# Editing a nanobody against a SiaC family protein

Target, a SiaC family regulatory phosphoprotein domain-containing protein from Bacteroidota: MEDLFVQGTDSLPNISFRISGELKITGRALPEDANAFFRPLLDWLRDFSADEINIEFNLDYFNTSVSKQLLDMFKIIEGNPANKVINIKWMYEDGDDEMLESGEIYSEMLKRFHFTFHKYAEIIE

Starting binder, a nanobody (VHH): QVQLVESGGGLVQAGGSLRLSCAASRRTDDIVITAWFRQAPGKEREFVAKIRWVRGRTTYGDSVKGRFTISRDNAEYLVYLQMDSLKPEDTAVYYCAAAVLPSSRDYEEDFDYWGQGTQVTVSS

Predicted complex (target, then binder):
Amino acid sequence: MEDLFVQGTDSLPNISFRISGELKITGRALPEDANAFFRPLLDWLRDFSADEINIEFNLDYFNTSVSKQLLDMFKIIEGNPANKVINIKWMYEDGDDEMLESGEIYSEMLKRFHFTFHKYAEIIE
Amino acid sequence: QVQLVESGGGLVQAGGSLRLSCAASRRTDDIVITAWFRQAPGKEREFVAKIRWVRGRTTYGDSVKGRFTISRDNAEYLVYLQMDSLKPEDTAVYYCAAAVLPSSRDYEEDFDYWGQGTQVTVSS
Repeated sequence: MEDLFVQGTDSLPNISFRISGELKITGRALPEDANAFFRPLLDWLRDFSADEINIEFNLDYFNTSVSKQLLDMFKIIEGNPANKVINIKWMYEDGDDEMLESGEIYSEMLKRFHFTFHKYAEIIE
Repeated sequence: QVQLVESGGGLVQAGGSLRLSCAASRRTDDIVITAWFRQAPGKEREFVAKIRWVRGRTTYGDSVKGRFTISRDNAEYLVYLQMDSLKPEDTAVYYCAAAVLPSSRDYEEDFDYWGQGTQVTVSS
């Protein structure tokens, strides 16, 4: 299996899933069809495993359809016993309490994940 | 299936207070956000307030901030909306809503369960 890269747009996130266990999802997630956008990512993750997984999560916006896909994505990773250590760096813009609290909600659902929360400076227009 | 039931609506004079309650038909760990929306005649549903069950954090719509307080009773799985300093503009049907996953927005379509609504009428 190979690394999975998806180039993002103004409304679609950048994806960098490496077979090493370094997984990144960054940008903004507003796909017209969340199921279609996430399907190849979920399929890749079903075939993937690593002793240590390090996720960088940095979305500044996502809707409920993406929220459901993200939970499915995280559950695939969590449910594979070959994945021994699962770390996630949940990034949020300073002052974005909604994004911070979204990460806290996922943290309660995903007991095998080690969440760390990382604030970054507000992006000015 | 979760059903939400609102209570506490009624007629009140401007400047008065009411407390609304939202009860779930069964205990569920699935709900992560409970919110209040309202709809005045001829208007779209408007976000009023929400509370997040994990840490109890609250968010308010601009038109009610400082006058309304959302709170919860963990033991009874109840959510309250205390409405103070009521104005005629607060007249609406108030709906309880709940979501099972987070979202970056507070739109009607981002909530999974809805109550039937309770009428609040504020006379001048």

The target site was mostly helical. It combined an acidic stretch (Asp97, Glu98, Glu101, Glu104, Glu108) with hydrophobic Ile105, Tyr106 and Met109, and extended to Thr64, Ser67, Lys68, Leu71 and the loop residues Tyr61 and Phe62. The binder's CDR1 touched target Ile105, CDR2 faced the acids, and CDR3 covered most of the remainder.

Numbering is sequential along each chain, and edits always refer to the binder. Each mutant was compared with the parent, the best design up to that point. All structures and binding effects were computed, and none was measured.

## 1. Arg57His and Asp112Trp

This pair was predicted to be deleterious. Binder Arg57 had formed salt bridges with target Glu101 and Glu104, which a shorter, mostly uncharged histidine probably could not replace. Binder Asp112 had only grazed target Lys68. The mutant could not be placed reliably, so its contacts were unknown.

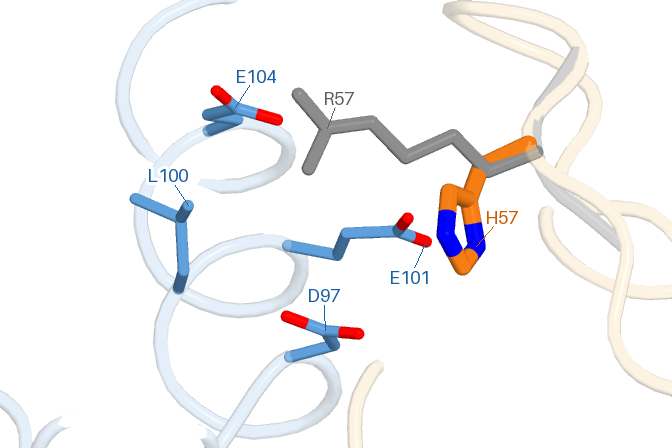
Arg57His, with the old side chain gray, the new one orange, and target Asp97, Leu100, Glu101 and Glu104 blue. The close-ups each come from a single predicted structure, whose polar contacts are dashed; some don't hold up in repeat predictions, and the text doesn't count them.

## 2. Val32Glu and Ser104Thr

The edits were computed to be unfavorable, and the modelled complex was uncertain. Binder Val32 had rested on target Ile105, while binder Ser104 had touched target Tyr61 and hydrogen-bonded to the Phe62 backbone. Either a charge beside isoleucine or threonine's extra methyl could have interfered.

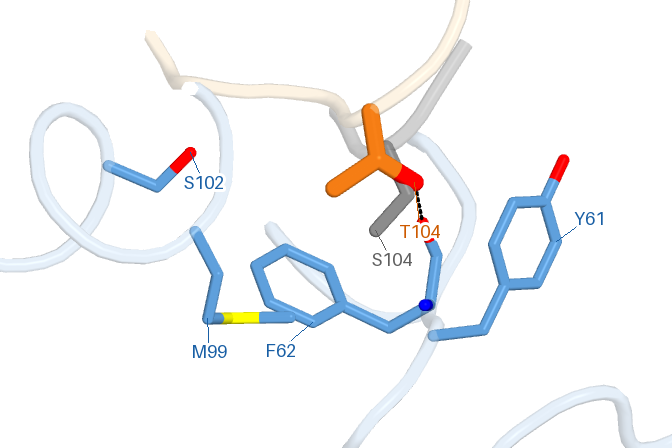
Ser104Thr with target Tyr61, Phe62, Met99 and Ser102.

## 3. Arg57Glu and Ser103Asp

A strongly deleterious effect was predicted. Glutamate reversed a charge that had paired with target Glu101 and Glu104, and aspartate replaced a serine lying near target Glu98. Repulsion was a plausible cause, though no dependable structure emerged to show it.

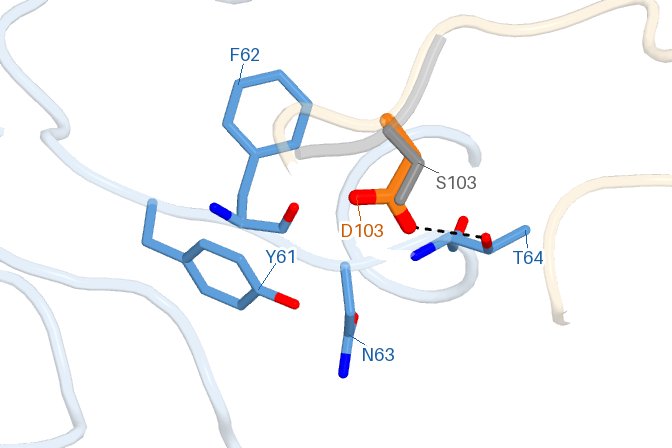
Ser103Asp with target Tyr61, Phe62, Asn63 and Thr64.

## 4. Leu101Phe and Ser104Thr

This mutant was computed to be unfavorable. Binder Leu101 had nestled against target Ser67, Lys68, Leu71 and Met109. Both edits enlarged CDR3 side chains that already touched the target, so crowding was possible, but the new arrangement remained unresolved.

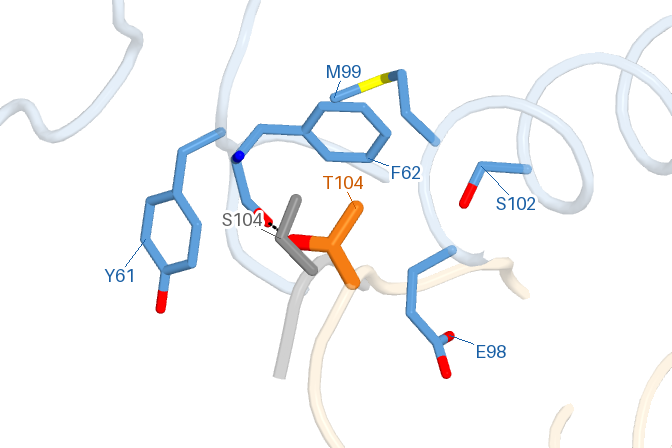
Ser104Thr with target Tyr61, Phe62, Glu98, Met99 and Ser102.

## 5. Arg52Ala and Ser104Ala

Together these edits were predicted to be beneficial, and the mutant became the parent. Binder position 52 gave up salt bridges to target Glu98 and Glu101, though alanine still touched the latter. Binder Ala104 lost serine's contacts with target Tyr61 and Phe62. Binder Leu101 also lost some packing, and binder Pro102 its hydrogen bond to target Ser67.

In exchange, binder Lys50 gained a salt bridge to target Glu101, and binder Arg105 settled against target Glu98. Lysine may have partly taken over the removed arginine's role, but the contacts alone did not explain the gain.

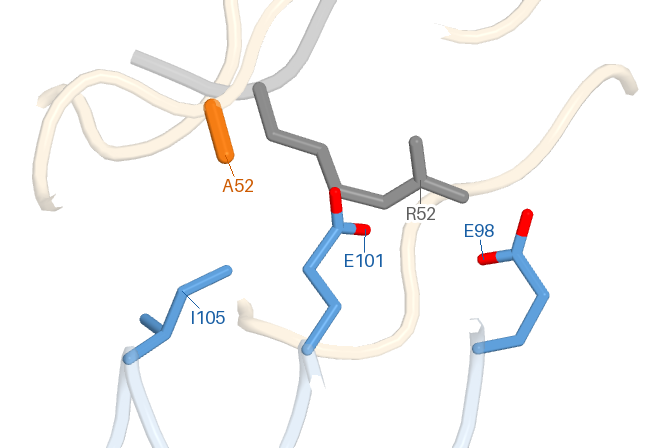
Arg52Ala with target Glu98, Glu101 and Ile105.

## 6. Asp106Gly and Phe111Tyr

The computed effect was favorable, and both edits were carried forward. Neither position held a steady target contact in parent or mutant. However, backbone hydrogen bonds appeared from binder Pro102 to target Ser67 and from binder Ser103 to target Ser102, suggesting an indirect effect on the shape of CDR3.

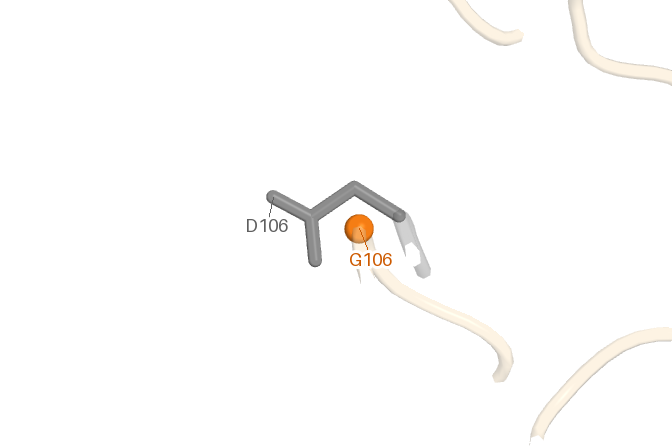
Asp106Gly, with no target residue near enough to draw.

## 7. Ala52Gly and Arg57Glu

This combination was predicted to be strongly deleterious. Binder Arg57 had lain along target Asp97, Leu100 and Glu101 and paired with Glu104. Glutamate lost that salt bridge and sat close to target Asp97, probably repelling it. Binder Gly52 retained little of alanine's contact with target Glu101, and the CDR3 hydrogen bonds rearranged.

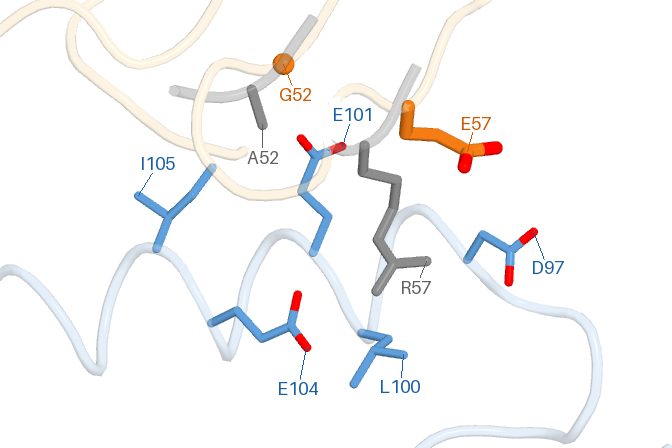
Arg57Glu and Ala52Gly with target Asp97, Leu100, Glu101, Glu104 and Ile105.

## 8. Val100Lys and Ser103Gly

Computed to be favorable, this mutant became the parent. Binder Lys100, like valine, only brushed target Met109. Binder Gly103 lost serine's packing against target Phe62 but kept the backbone hydrogen bond to target Ser102. No new contact accounted for the result. Glycine may have eased the loop's turn, or lysine may have complemented the site's negative charge.

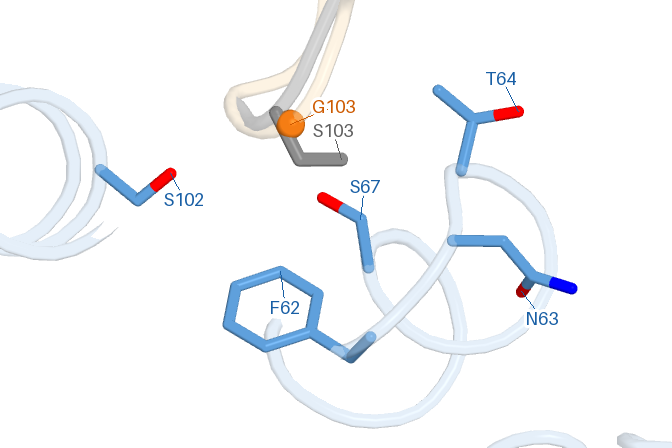
Ser103Gly with target Phe62, Asn63, Thr64, Ser67 and Ser102.

## 9. Leu101Phe and Arg105Ile

The pair was predicted to be deleterious. Binder Phe101 met target Lys68 and Leu71 as leucine had, so the ring gained no partner. At binder position 105, isoleucine still touched target Glu98 but lost arginine's contact with target Tyr61, perhaps through its shorter reach.

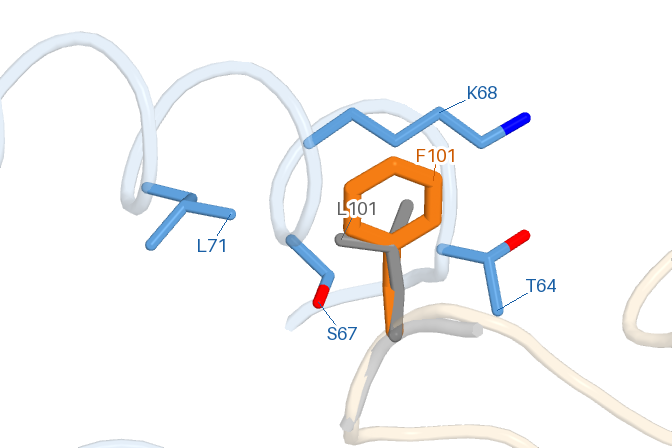
Leu101Phe with target Thr64, Ser67, Lys68 and Leu71.

## 10. Val32Glu and Val54Tyr

An unfavorable effect was computed. Binder Glu32 kept target Ile105 and reached Met109, but brought its charge near target Glu108. Binder Tyr54 lost valine's contact with target Ile105, and the salt bridge from binder Arg55 to target Glu104 disappeared. Compact valines seemed better suited to this acid-bordered hydrophobic patch.

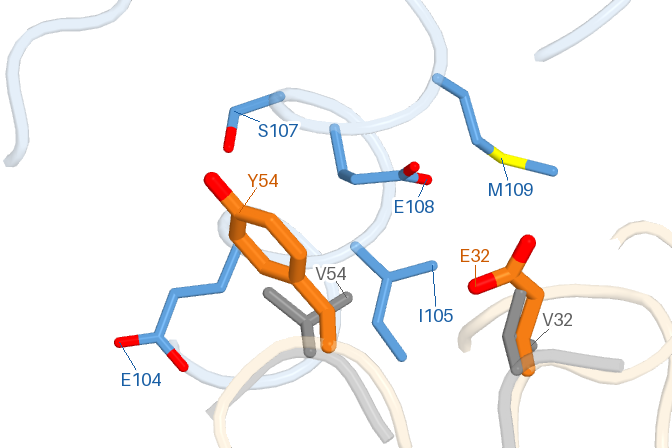
Val54Tyr and Val32Glu with target Glu104, Ile105, Glu108 and Met109.

## 11. Arg105Lys and Asp110Leu

These edits were predicted to be deleterious. Binder Lys105 kept the charge and the contact with target Glu98 but lost Tyr61, hinting that arginine's shape mattered. Binder Leu110 touched target Thr64 as aspartate had. Binder Tyr107 gained contacts with target Tyr61 and Thr64, while binder Gly103 lost its hydrogen bond to target Ser102.

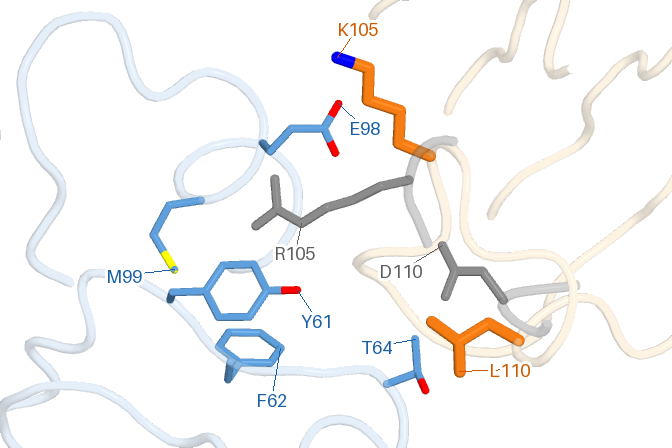
Arg105Lys and Asp110Leu with target Tyr61, Thr64 and Glu98.

## 12. Ile33Ala and Arg55Ala

The mutant was computed to be highly unfavorable. Binder position 33 no longer reached target Ile105, and binder position 55 lost its packing and salt bridge with target Glu104. Hydrophobic cover and charge pairing vanished together, so their costs could not be separated.

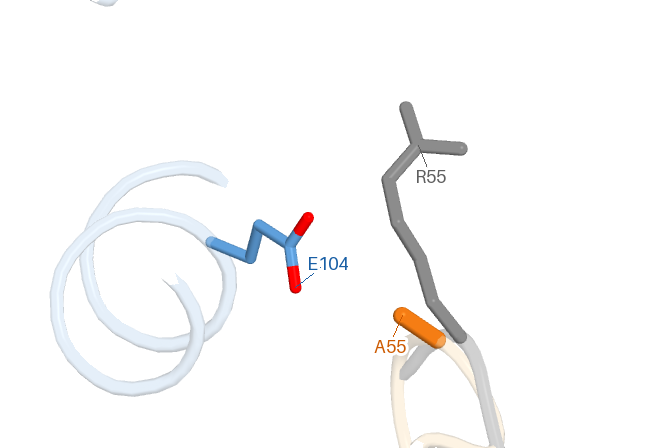
Arg55Ala with target Glu104.

## 13. Arg57Ala and Pro102Gly

Here the prediction was strongly deleterious, with no trustworthy binding geometry. Binder Pro102 had fitted against target Ser102, Ile105, Tyr106 and Met109. Glycine removed that ring and probably loosened the loop, while alanine removed the charge that had paired with target Glu104.

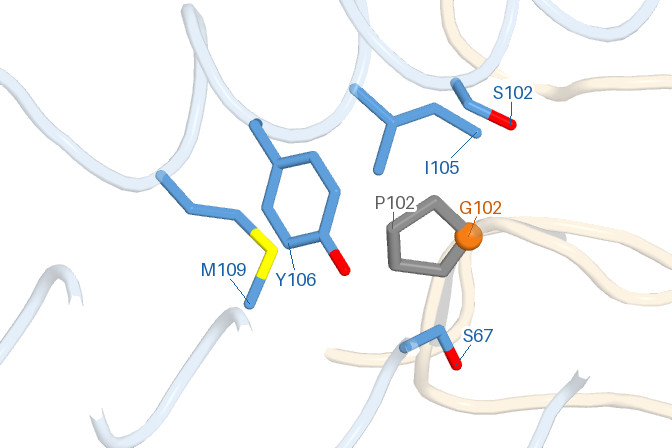
Pro102Gly with target Ser67, Ser102, Ile105, Tyr106 and Met109.

## 14. Val32Tyr and Val54Met

A large unfavorable effect was computed. Binder Tyr32 kept target Ile105 and added Met109, whereas binder Met54 kept target Glu104 and Glu108 but lost Ile105. Larger side chains may have fitted poorly, although these modest contact changes did not explain the size of the penalty.

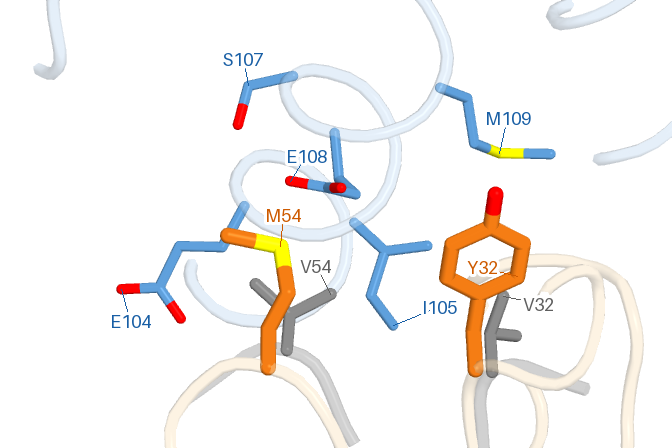
Val54Met and Val32Tyr with target Glu104, Ile105, Glu108 and Met109.

## 15. Leu101Glu and Tyr107Pro

This pair was predicted to be severely deleterious. Binder Glu101 touched target Lys68 without forming a salt bridge and lost leucine's hydrophobic contact with target Leu71. Binder Tyr107 had only skimmed target Tyr61, so any harm from proline, which made no steady contact, probably came through the backbone.

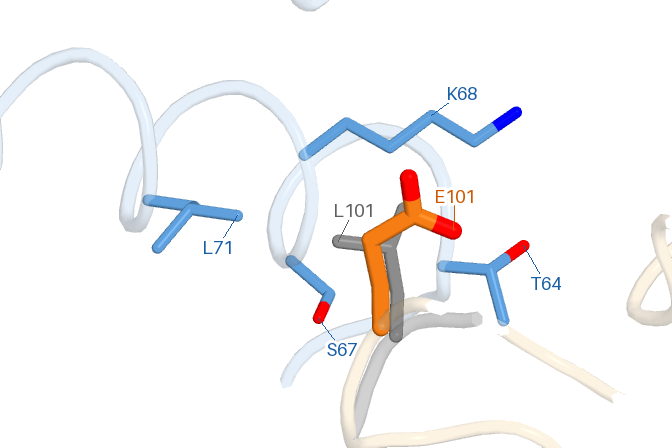
Leu101Glu with target Thr64, Ser67, Lys68 and Leu71.

## 16. Arg57Glu and Pro102Leu

The computed outcome was highly unfavorable, and the binder's placement was uncertain. Glutamate put negative charge at a position that had faced target acids. Leucine, though hydrophobic, may have matched neither proline's rigidity nor its compact fit against target Ile105 and Tyr106.

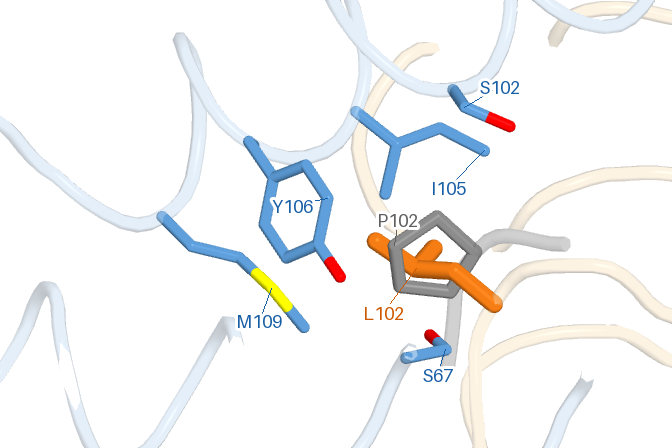
Pro102Leu with target Ser67, Ser102, Ile105, Tyr106 and Met109.

## 17. Leu101Glu and Gly103Asn

The edits were predicted to be deleterious. Binder Glu101 gained a hydrogen bond to target Ser67 but lost Leu71. Binder Asn103 bonded to the backbone of target Phe62 and Asn63, replacing glycine's bond to target Ser102. Binder Arg105 also gained a salt bridge to target Asp96. These new polar contacts may not have repaid the cost of shedding water and losing hydrophobic packing.

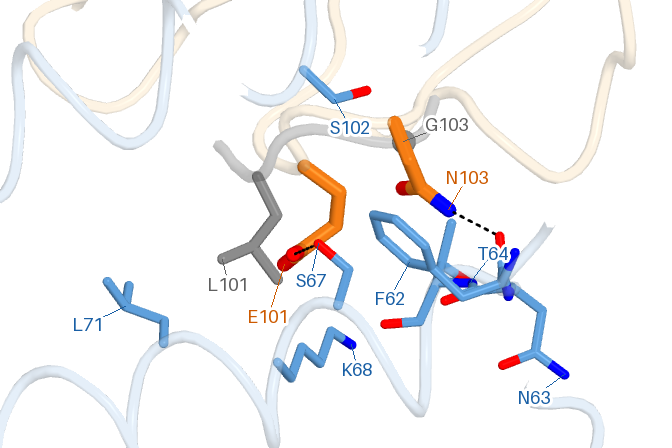
Gly103Asn and Leu101Glu with target Phe62, Asn63, Ser67, Leu71 and Ser102.

## 18. Lys50His and Arg57Asn

This mutant was computed to be strongly unfavorable. Salt bridges from binder Lys50 to target Glu98 and Glu101 were lost, as was that from binder Arg57 to target Glu104. Both replacements hardly reached the target, suggesting that length and positive charge mattered here.

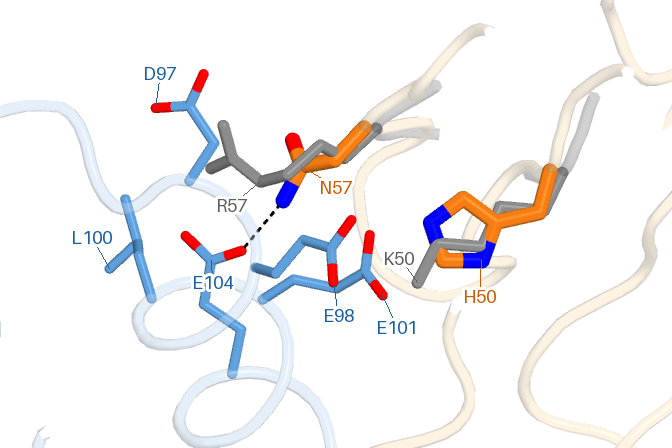
Arg57Asn and Lys50His with target Asp97, Glu98, Leu100, Glu101 and Glu104.

## The resulting design

Mutant 8 was the best overall and was predicted to be far more favorable than the start. It carried Arg52Ala, Val100Lys, Ser103Gly, Ser104Ala, Asp106Gly and Phe111Tyr.

Final sequence: QVQLVESGGGLVQAGGSLRLSCAASRRTDDIVITAWFRQAPGKEREFVAKIAWVRGRTTYGDSVKGRFTISRDNAEYLVYLQMDSLKPEDTAVYYCAAAKLPGARGYEEDYDYWGQGTQVTVSS

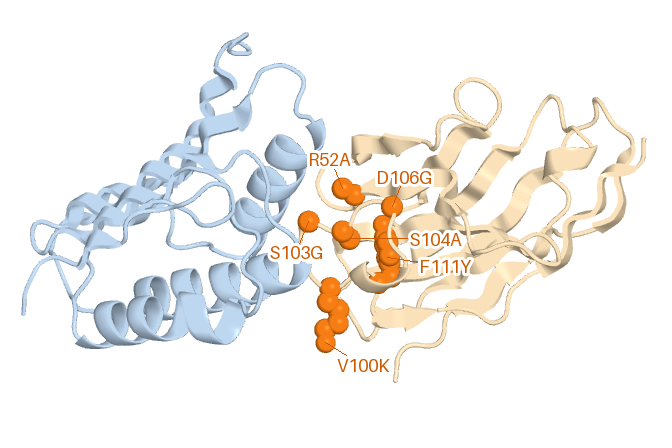
The final complex, with the target pale blue, the binder pale orange and side chains that differ from the start as orange spheres.

## What this target wants from a binder

Because edits came in pairs, preferences at single positions remain inferences. The predictions favored long, positive CDR2 side chains: binder Lys50 against target Glu98 and Glu101, and binder Arg55 and Arg57 against target Glu104. Not every salt bridge was needed, since the best design had alanine at binder position 52.

They also favored aliphatic binder Val32, Ile33 and Val54 around target Ile105, with binder Pro102 on the same patch, binder Leu101 against target Lys68 and Leu71, and binder Arg105 spanning target Tyr61 and Glu98. Binder Thr59, never edited, hydrogen-bonded to target Glu98, and binder Asp110 touched target Thor64. Small residues at binder positions 103, 104 and 106 accompanied the gains.

The predictions disfavored binder designs that replaced Arg57 or Pro102, put acids at 32, 57, 101 or 103, enlarged the valines at 32 and 54, or trimmed Ile33 and Arg55 together.